Mutations in a minibinder designed against a helix-turn-helix domain-containing protein

The target is a helix-turn-helix domain-containing protein.

Target sequence: MSAVTPREREIIGWMAAGKTAAEIGAILAISPITVTTHIANAKAKLGVFKETALVAEALRNGIIR

Starting binder sequence: HNDPGDRRYLLALIARLKRQIAPVSREVDRLDRLAWYWYQRRKKVPPGSREDRAIIRILKAIDKEMHRPGRRFIRLAGQSKAAHERLAEVERQM

Modelled complex:
């Protein structure tokens, strides 16, 4: 598994701000399925299974602020 | 007491899912890198310009192309999560 991509980082940032996949899709002008796909791929890369764990792990690793 | 075959079965399932997930993850990453390139280019052109509208069409096409591999990835990741949870349960009962 490779490092979190810039798009994945951007999406995790919106998750940390409390946005849903649908809201993130509207912000980024992509479908919610694409947002959900990126979230799933980021979870696999960071070795977590939950969205809250994804945000926490990203904060711990300095991936997001 | 648990059947050792249940643990062996779940380990084999997890290994198989990892093999299936890898190529789908690569296709998702490929489409994402392509979209990221055009997304960054869009920031450097005037909003509403001919160039901006052309880039929007390209991004929409990439987004549409993401749907099939994206759904496949989400399904496989869900199966992997479920298999890991079942394995953890089996191991707690050992």
């Amino acid at each position: 598994m490779s490092a979190v991509t810039p798009r994945e980082r951007e999406i995790i940032g919106w998750m940390a701000a409390g946005k849903t996949a649908a809201e993130i899709g509207a912000i980024l002008a992509i479908s919610p399925i694409t947002v959900t796909t990126h979230i799933a791929n980021a979870k696999a890369k960071l070795g977590v299974f939950k969205e809250t764990a994804l945000v926490a792990e990203a904060l711990r690793n300095g991936i997001i602020r | 007491h648990n059947d050792p075959g249940d643990r062996r079965y779940l380990l084999a399932l997890i290994a198989r899912l990892k093999r299936q997930i890898a190529p789908v993850s690569r296709e998702v990453d490929r489409l994402d890198r392509l979209a990221w390139y055009w997304y960054q280019r869009r920031k450097k052109v005037p909003p509403g310009s001919r160039e901006d509208r052309a880039i929007i069409r390209i991004l929409k096409a990439i987004d549409k192309e993401m749907h099939r591999p994206g759904r496949r990835f989400i399904r496989l990741a869900g199966q992997s999560k479920a298999a890991h949870e079942r394995l953890a349960e089996v191991e707690r009962q050992m």

Every structure here is predicted, and every outcome is inferred from those predictions rather than measured.

The first design changes S to F at position 25, in helix 1 of the binder, and is inferior by the score to the starting sequence, which remains the template. Neither version is placed reliably on the target, so contacts cannot explain the difference.

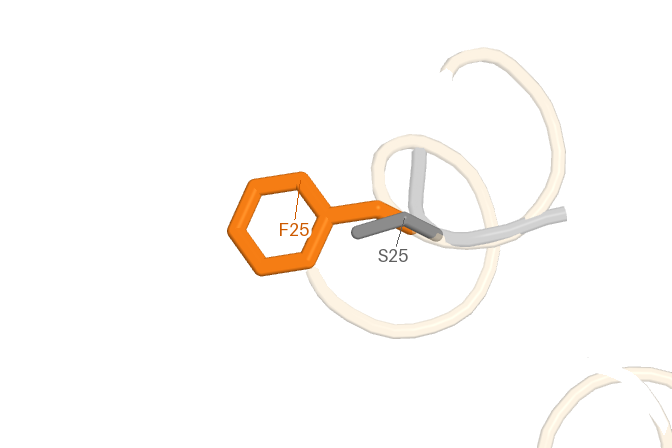
S to F at position 25, with the old binder laid onto the new pose, the old side chain gray and the new one orange; target residues, otherwise blue, are too distant to be drawn. In every panel, a dashed line is a polar contact in that particular model; only those that persist from model to model count as bonds in the text.

Mutating D to L at position 32, also in helix 1, gives a design inferior by the score. A negative charge gives way to a hydrophobic side chain, but the binder's placement is uncertain both before and after, and the cause stays open.

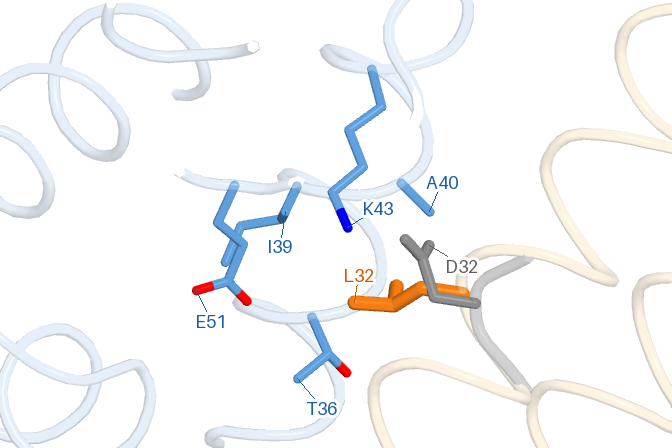
D to L at position 32, with the old binder laid onto the new pose, beside target T36, I39, A40, K43 and E51.

With K to E at position 81, in helix 2, the design is far superior by the score. The binder now adopts a confidently predicted pose, in which its E81 rests against target F49 and forms a salt bridge with target K50. The charge reversal plausibly turns repulsion between lysines into attraction at this target loop. This design becomes the template.

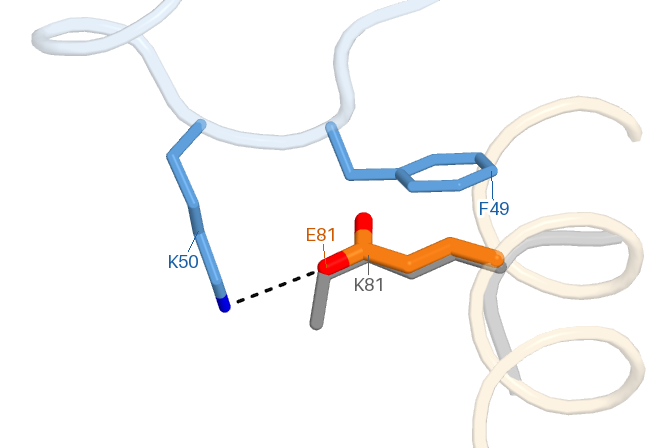
K to E at position 81, with target F49 and K50.

The mutation of A to S at position 77 leaves the design about level with the template by the score. Binder A77, in helix 2, has no consistent contact with the target, and serine only grazes target A40. The added hydroxyl appears to find little to do, and alanine is retained.

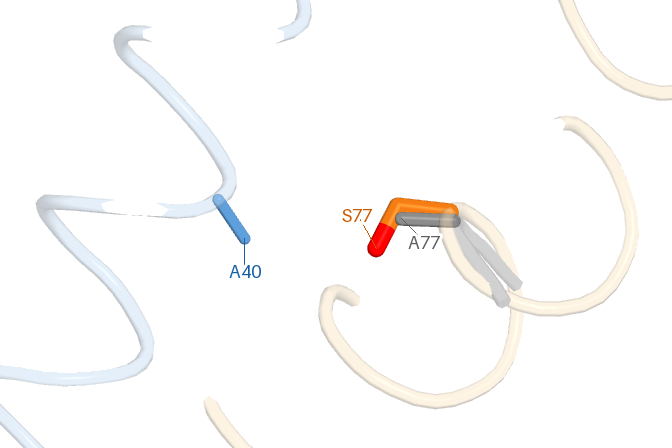
A to S at position 77, with target A40.

Changing M to R at position 66 makes the design far inferior by the score. In the template, M66 of binder helix 2 lies against target T34; with arginine, the complex is no longer predicted reliably. A likely reason is that a charged group is costly to bury where a flexible, nonpolar side chain fits.

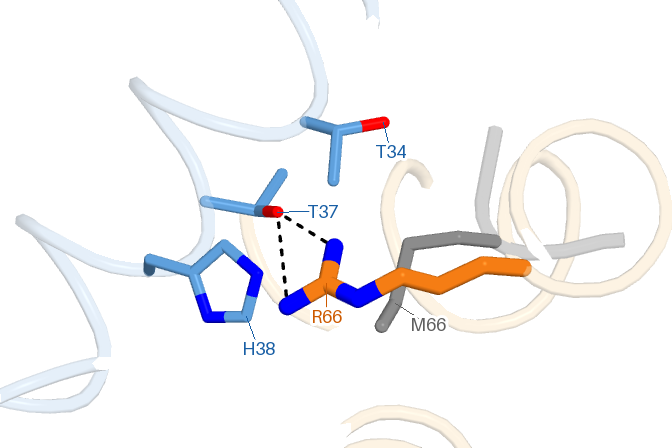
M to R at position 66, with target T34, T37 and H38.

A design carrying D to E at position 29 is inferior by the score. From helix 1, binder D29 makes a hydrogen bond to target N41 and a salt bridge to target K45, while lying near the like charge of target E8. Glutamate keeps the salt bridge but loses the hydrogen bond, and binder S25 also loses its bond to N41. The charges at binder positions 29 and 32 no longer sit close to E8, yet that relief apparently does not repay the disturbance that a longer side chain causes around N41.

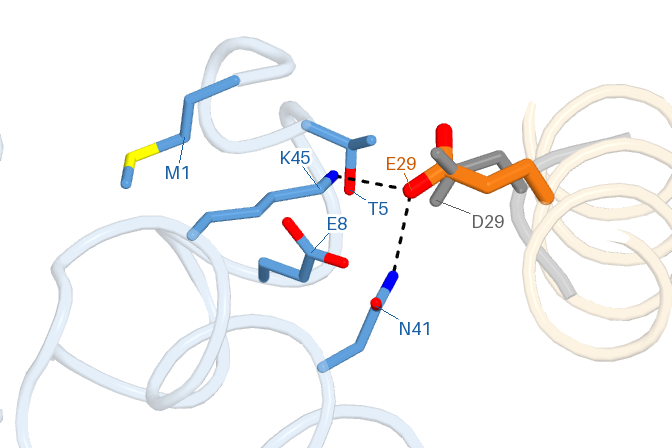
D to E at position 29, with target M1, T5, E8, N41 and K45.

For G to A at position 70, the result is far inferior by the score. Binder G70, in helix 2, makes only glancing contact with target T37, and the alanine design has no dependable placement. Glycine probably lets the binder and target helices approach so closely that even a methyl group is too much.

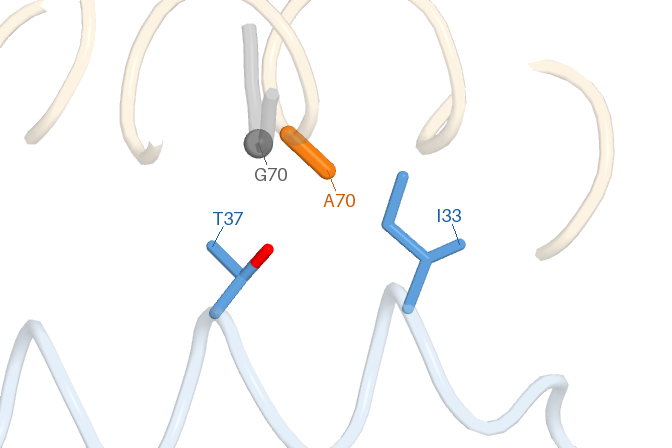
G to A at position 70, with target I33 and T37.

The next design mutates D to Y at position 63 and is far inferior by the score. In helix 2, binder D63 sits against target I30 and hydrogen-bonds to the backbone of target S31 and the side chains of target S31 and T34. With tyrosine, the pose becomes uncertain. A bulky ring presumably cannot reproduce the way a compact carboxylate gathers these donors where a target loop enters a helix.

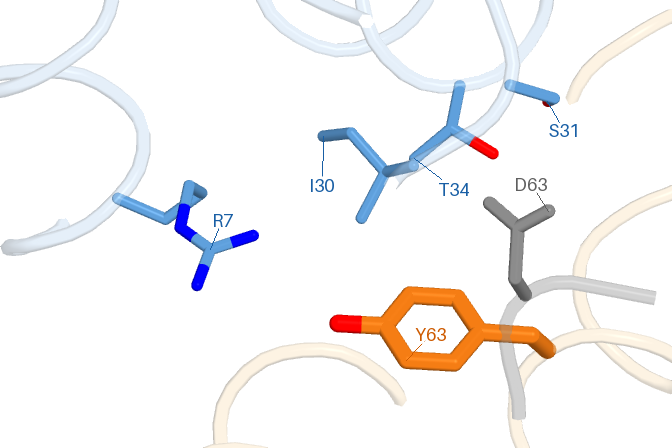
D to Y at position 63, with target R7, I30, S31 and T34.

Mutation of D to H at position 32 yields a design far inferior by the score. In the template, binder D32 hydrogen-bonds to target T5 and lies against target T5, R7 and H38, with the negative charge of target E8 nearby. Histidine removes that pairing of like charges, but the binder no longer settles into a clear position. The larger ring may fit poorly among these neighbours, or fail to replace the bond to T5.

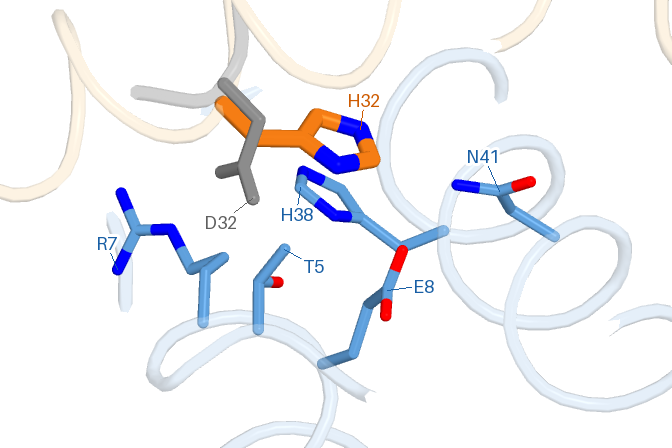
D to H at position 32, with target T5, R7, E8, H38 and N41.

A design with D to L at position 63 proves far inferior by the score, and the binder again lacks a reliable pose. Leucine is nearer to aspartate in size than tyrosine is and could in principle suit target I30, but its side chain cannot accept hydrogen bonds from target S31 or T34. This suggests that the site needs polar complementarity as well as a steric fit.

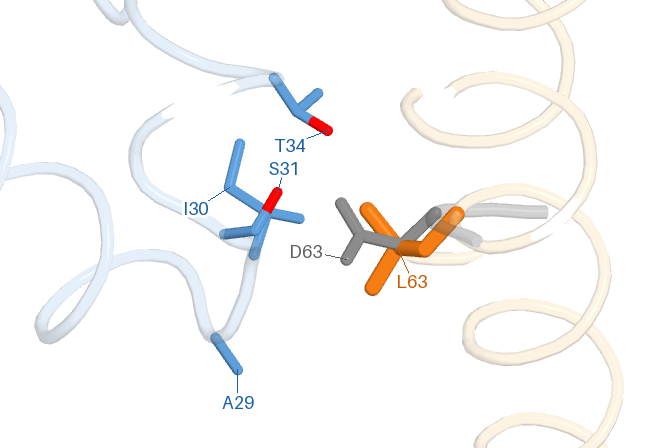
D to L at position 63, with the variant laid onto the earlier design's pose, beside target A29, I30, S31 and T34.

Changing Y to R at position 39, in helix 1, produces a design far superior by the score. Binder Y39 hydrogen-bonds to target E10, whereas arginine lies against target R7, bringing positive charges close together. Binder W36 also loses its contact with R7, and binder D63 its bond to the side chain of target S31. Arginines can stack through their flat guanidinium groups despite their charge, which may contribute, but the contacts do not account for so large a gain. This design, carrying both R39 and E81, becomes the template.

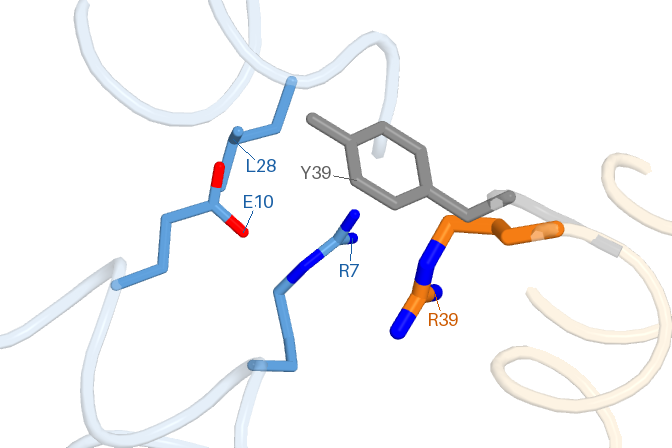
Y to R at position 39, with target R7, E10 and L28.

With E to I at position 81, the design is far inferior by the score. Isoleucine still rests on target F49 but cannot form the salt bridge to target K50. Binder E85 loses its own salt bridge to K50, and further along helix 2, binder H67 and I74 lose their packing against target S31 and T37, respectively. Taken with the earlier replacement of lysine, this suggests that the negative charge at position 81 helps hold the helix in place, and that hydrophobic contact with F49 alone is insufficient.

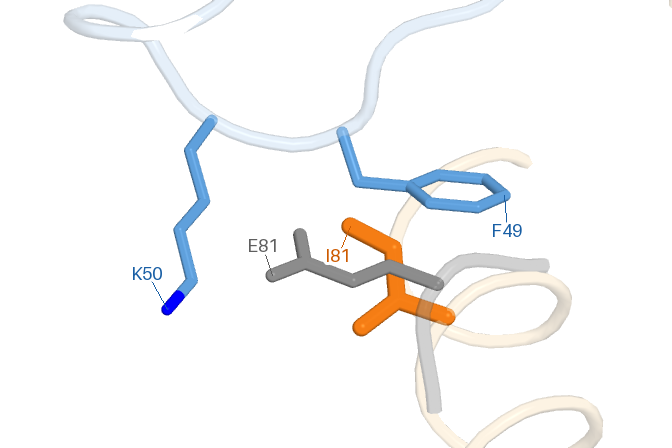
E to I at position 81, with target F49 and K50.

The mutation of F to M at position 73, in helix 2, is superior by the score. Both side chains lie against target A40 and N41. Elsewhere, binder D63 regains its hydrogen bond to the side chain of target S31, while binder H67 loses its packing against that residue. The slimmer, more flexible methionine may adapt better to the target helix and let the binder settle a little differently. M73 joins R39 and E81 in the template.

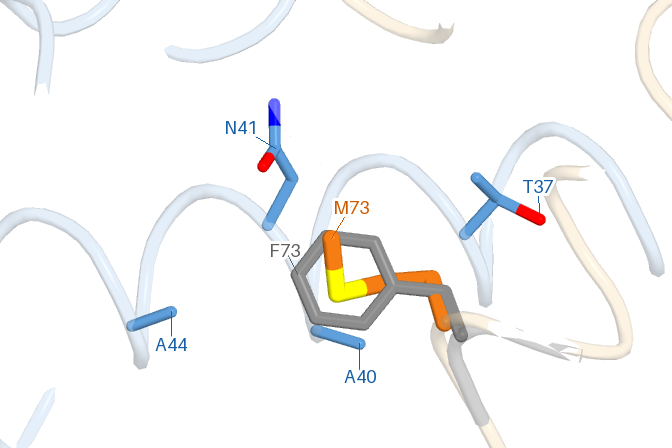
F to M at position 73, with target T37, A40, N41 and A44.

Mutating S to G at position 25 makes no appreciable difference by the score. Binder S25 touches target M1 and hydrogen-bonds to target N41, whereas glycine only brushes N41. The serine contacts thus appear dispensable in this template, perhaps because binder D29 also engages N41. Serine is retained.

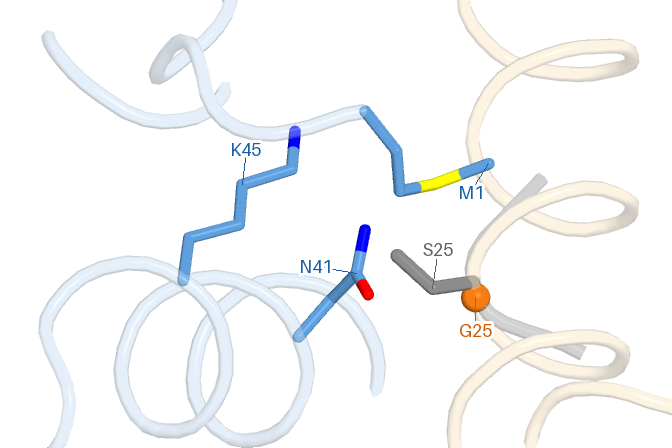
S to G at position 25, with target M1, N41 and K45.

A design carrying S to Y at position 80 is comparable to the template by the score. Binder S80, in helix 2, scarcely reaches target F49, while tyrosine makes fuller contact with it. The extra packing may add little because the binder already engages F49, and the mutation is not carried forward.

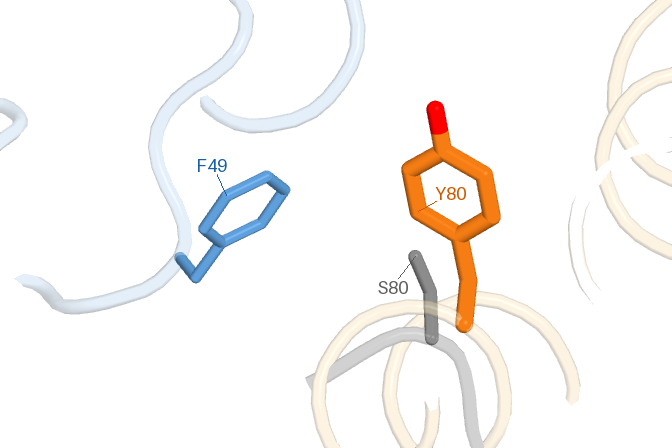
S to Y at position 80, with target F49.

For R to Q at position 71, the outcome is roughly unchanged by the score. Binder R71, in helix 2, has only marginal contact with target I33 and T37, and glutamine keeps just a light touch on T37. Binder D63 loses its bond to the side chain of target S31, without evident cost. Position 71 seems peripheral, and the template keeps arginine.

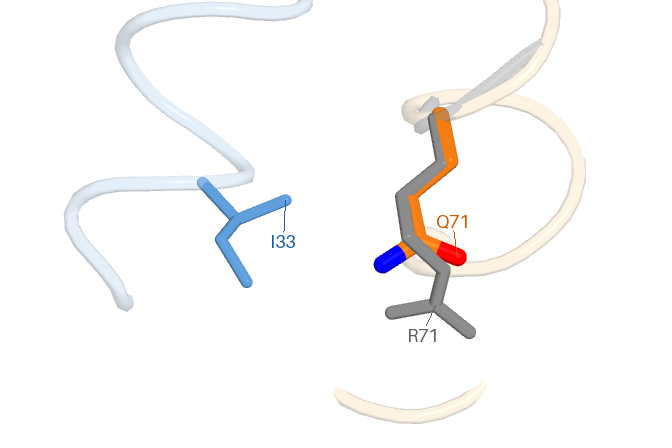
R to Q at position 71, with target I33.

Changing D to G at position 63 leaves the design inferior by the score. Glycine makes no lasting contact with the target, so the packing against target I30 and the hydrogen bonds to target S31 and T34 disappear. Binder M66 also comes away from target T34 and T37, and binder H67 loses its hydrogen bond to S31, although binder A77 gains contact with target A40. Aspartate appears to anchor this stretch of helix 2. The penalty is smaller than with tyrosine or leucine, possibly because glycine removes the bonds without adding ill-suited bulk, though those mutations belong to an earlier template.

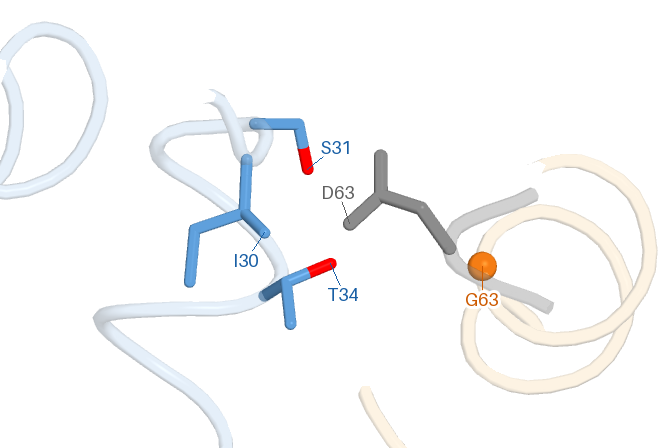
D to G at position 63, with target I30, S31 and T34.

The design with D to Y at position 29 is far inferior by the score. Tyrosine lies against target T5 but gives up both the hydrogen bond to target N41 and the salt bridge to target K45. Binder D32 loses its packing against T5, and binder W36 its contact with target P6. As with glutamate, the like charges near target E8 are relieved without a net benefit. The loss of both polar interactions, together with a ring that may displace its neighbours, plausibly explains the heavy penalty.

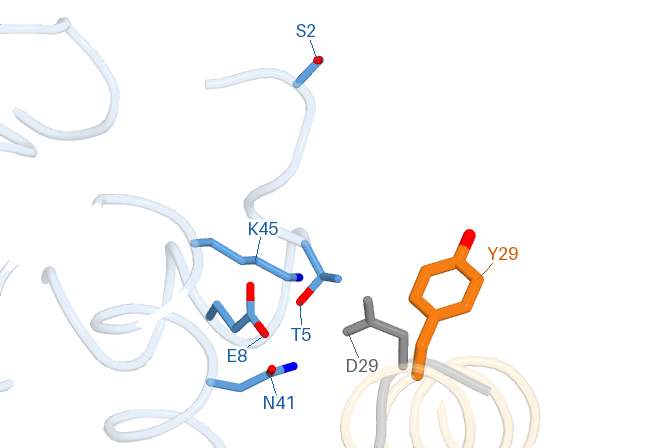
D to Y at position 29, with target S2, T5, E8, N41 and K45.

The best design overall combines K to E at position 81, Y to R at position 39 and F to M at position 73. It is far superior to the starting sequence by the score, and its interface is predicted with confidence.

Final binder sequence: HNDPGDRRYLLALIARLKRQIAPVSREVDRLDRLAWYWRQRRKKVPPGSREDRAIIRILKAIDKEMHRPGRRMIRLAGQSEAAHERLAEVERQM

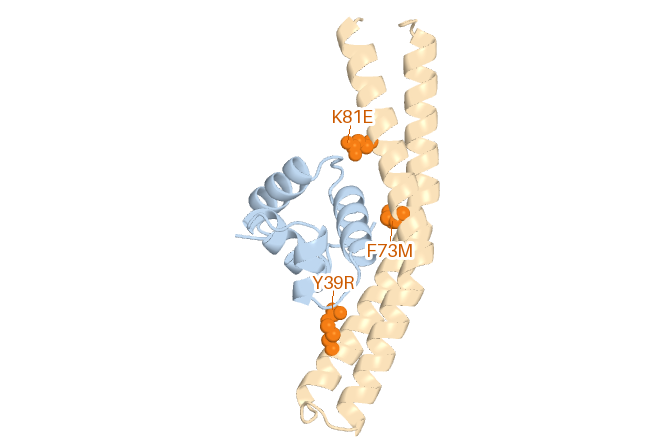
The whole final complex, with the target pale blue, the binder pale orange and the side chains that differ from the start shown as orange spheres.

The predictions favor a binder that meets this target with two helices held by well-placed acidic residues. On helix 2, they favor glutamate at position 81, which joins binder E85 in pairing with target K50 and binder H84 in covering target F49. Aspartate is preferred at position 63, where it accepts hydrogen bonds from target S31 and T34, with binder H67 also bonding to S31. Between these anchors, the modelled fit is close and largely nonpolar on the binder's side: M66 and I74 cover target T34, T36 and T37, glycine is preferred at position 70, and methionine does better than phenylalanine at position 73, against target A40 and N41.

On helix 1, the predictions favor short aspartates at position 29, for target N41 and K45, and at position 32, for target T5 and H38, despite the nearby target E8. Binder W36 rests on target P6, and arginine is preferred to tyrosine at position 39, for reasons that remain unclear. The predictions disfavor lysine or isoleucine at position 81, arginine at position 66, even a methyl group at position 70, and every tested replacement of the aspartates at positions 29, 32 and 63. Glycine at position 25, glutamine at 71, serine at 77 and tyrosine at 80 are tolerated, but bring no predicted gain.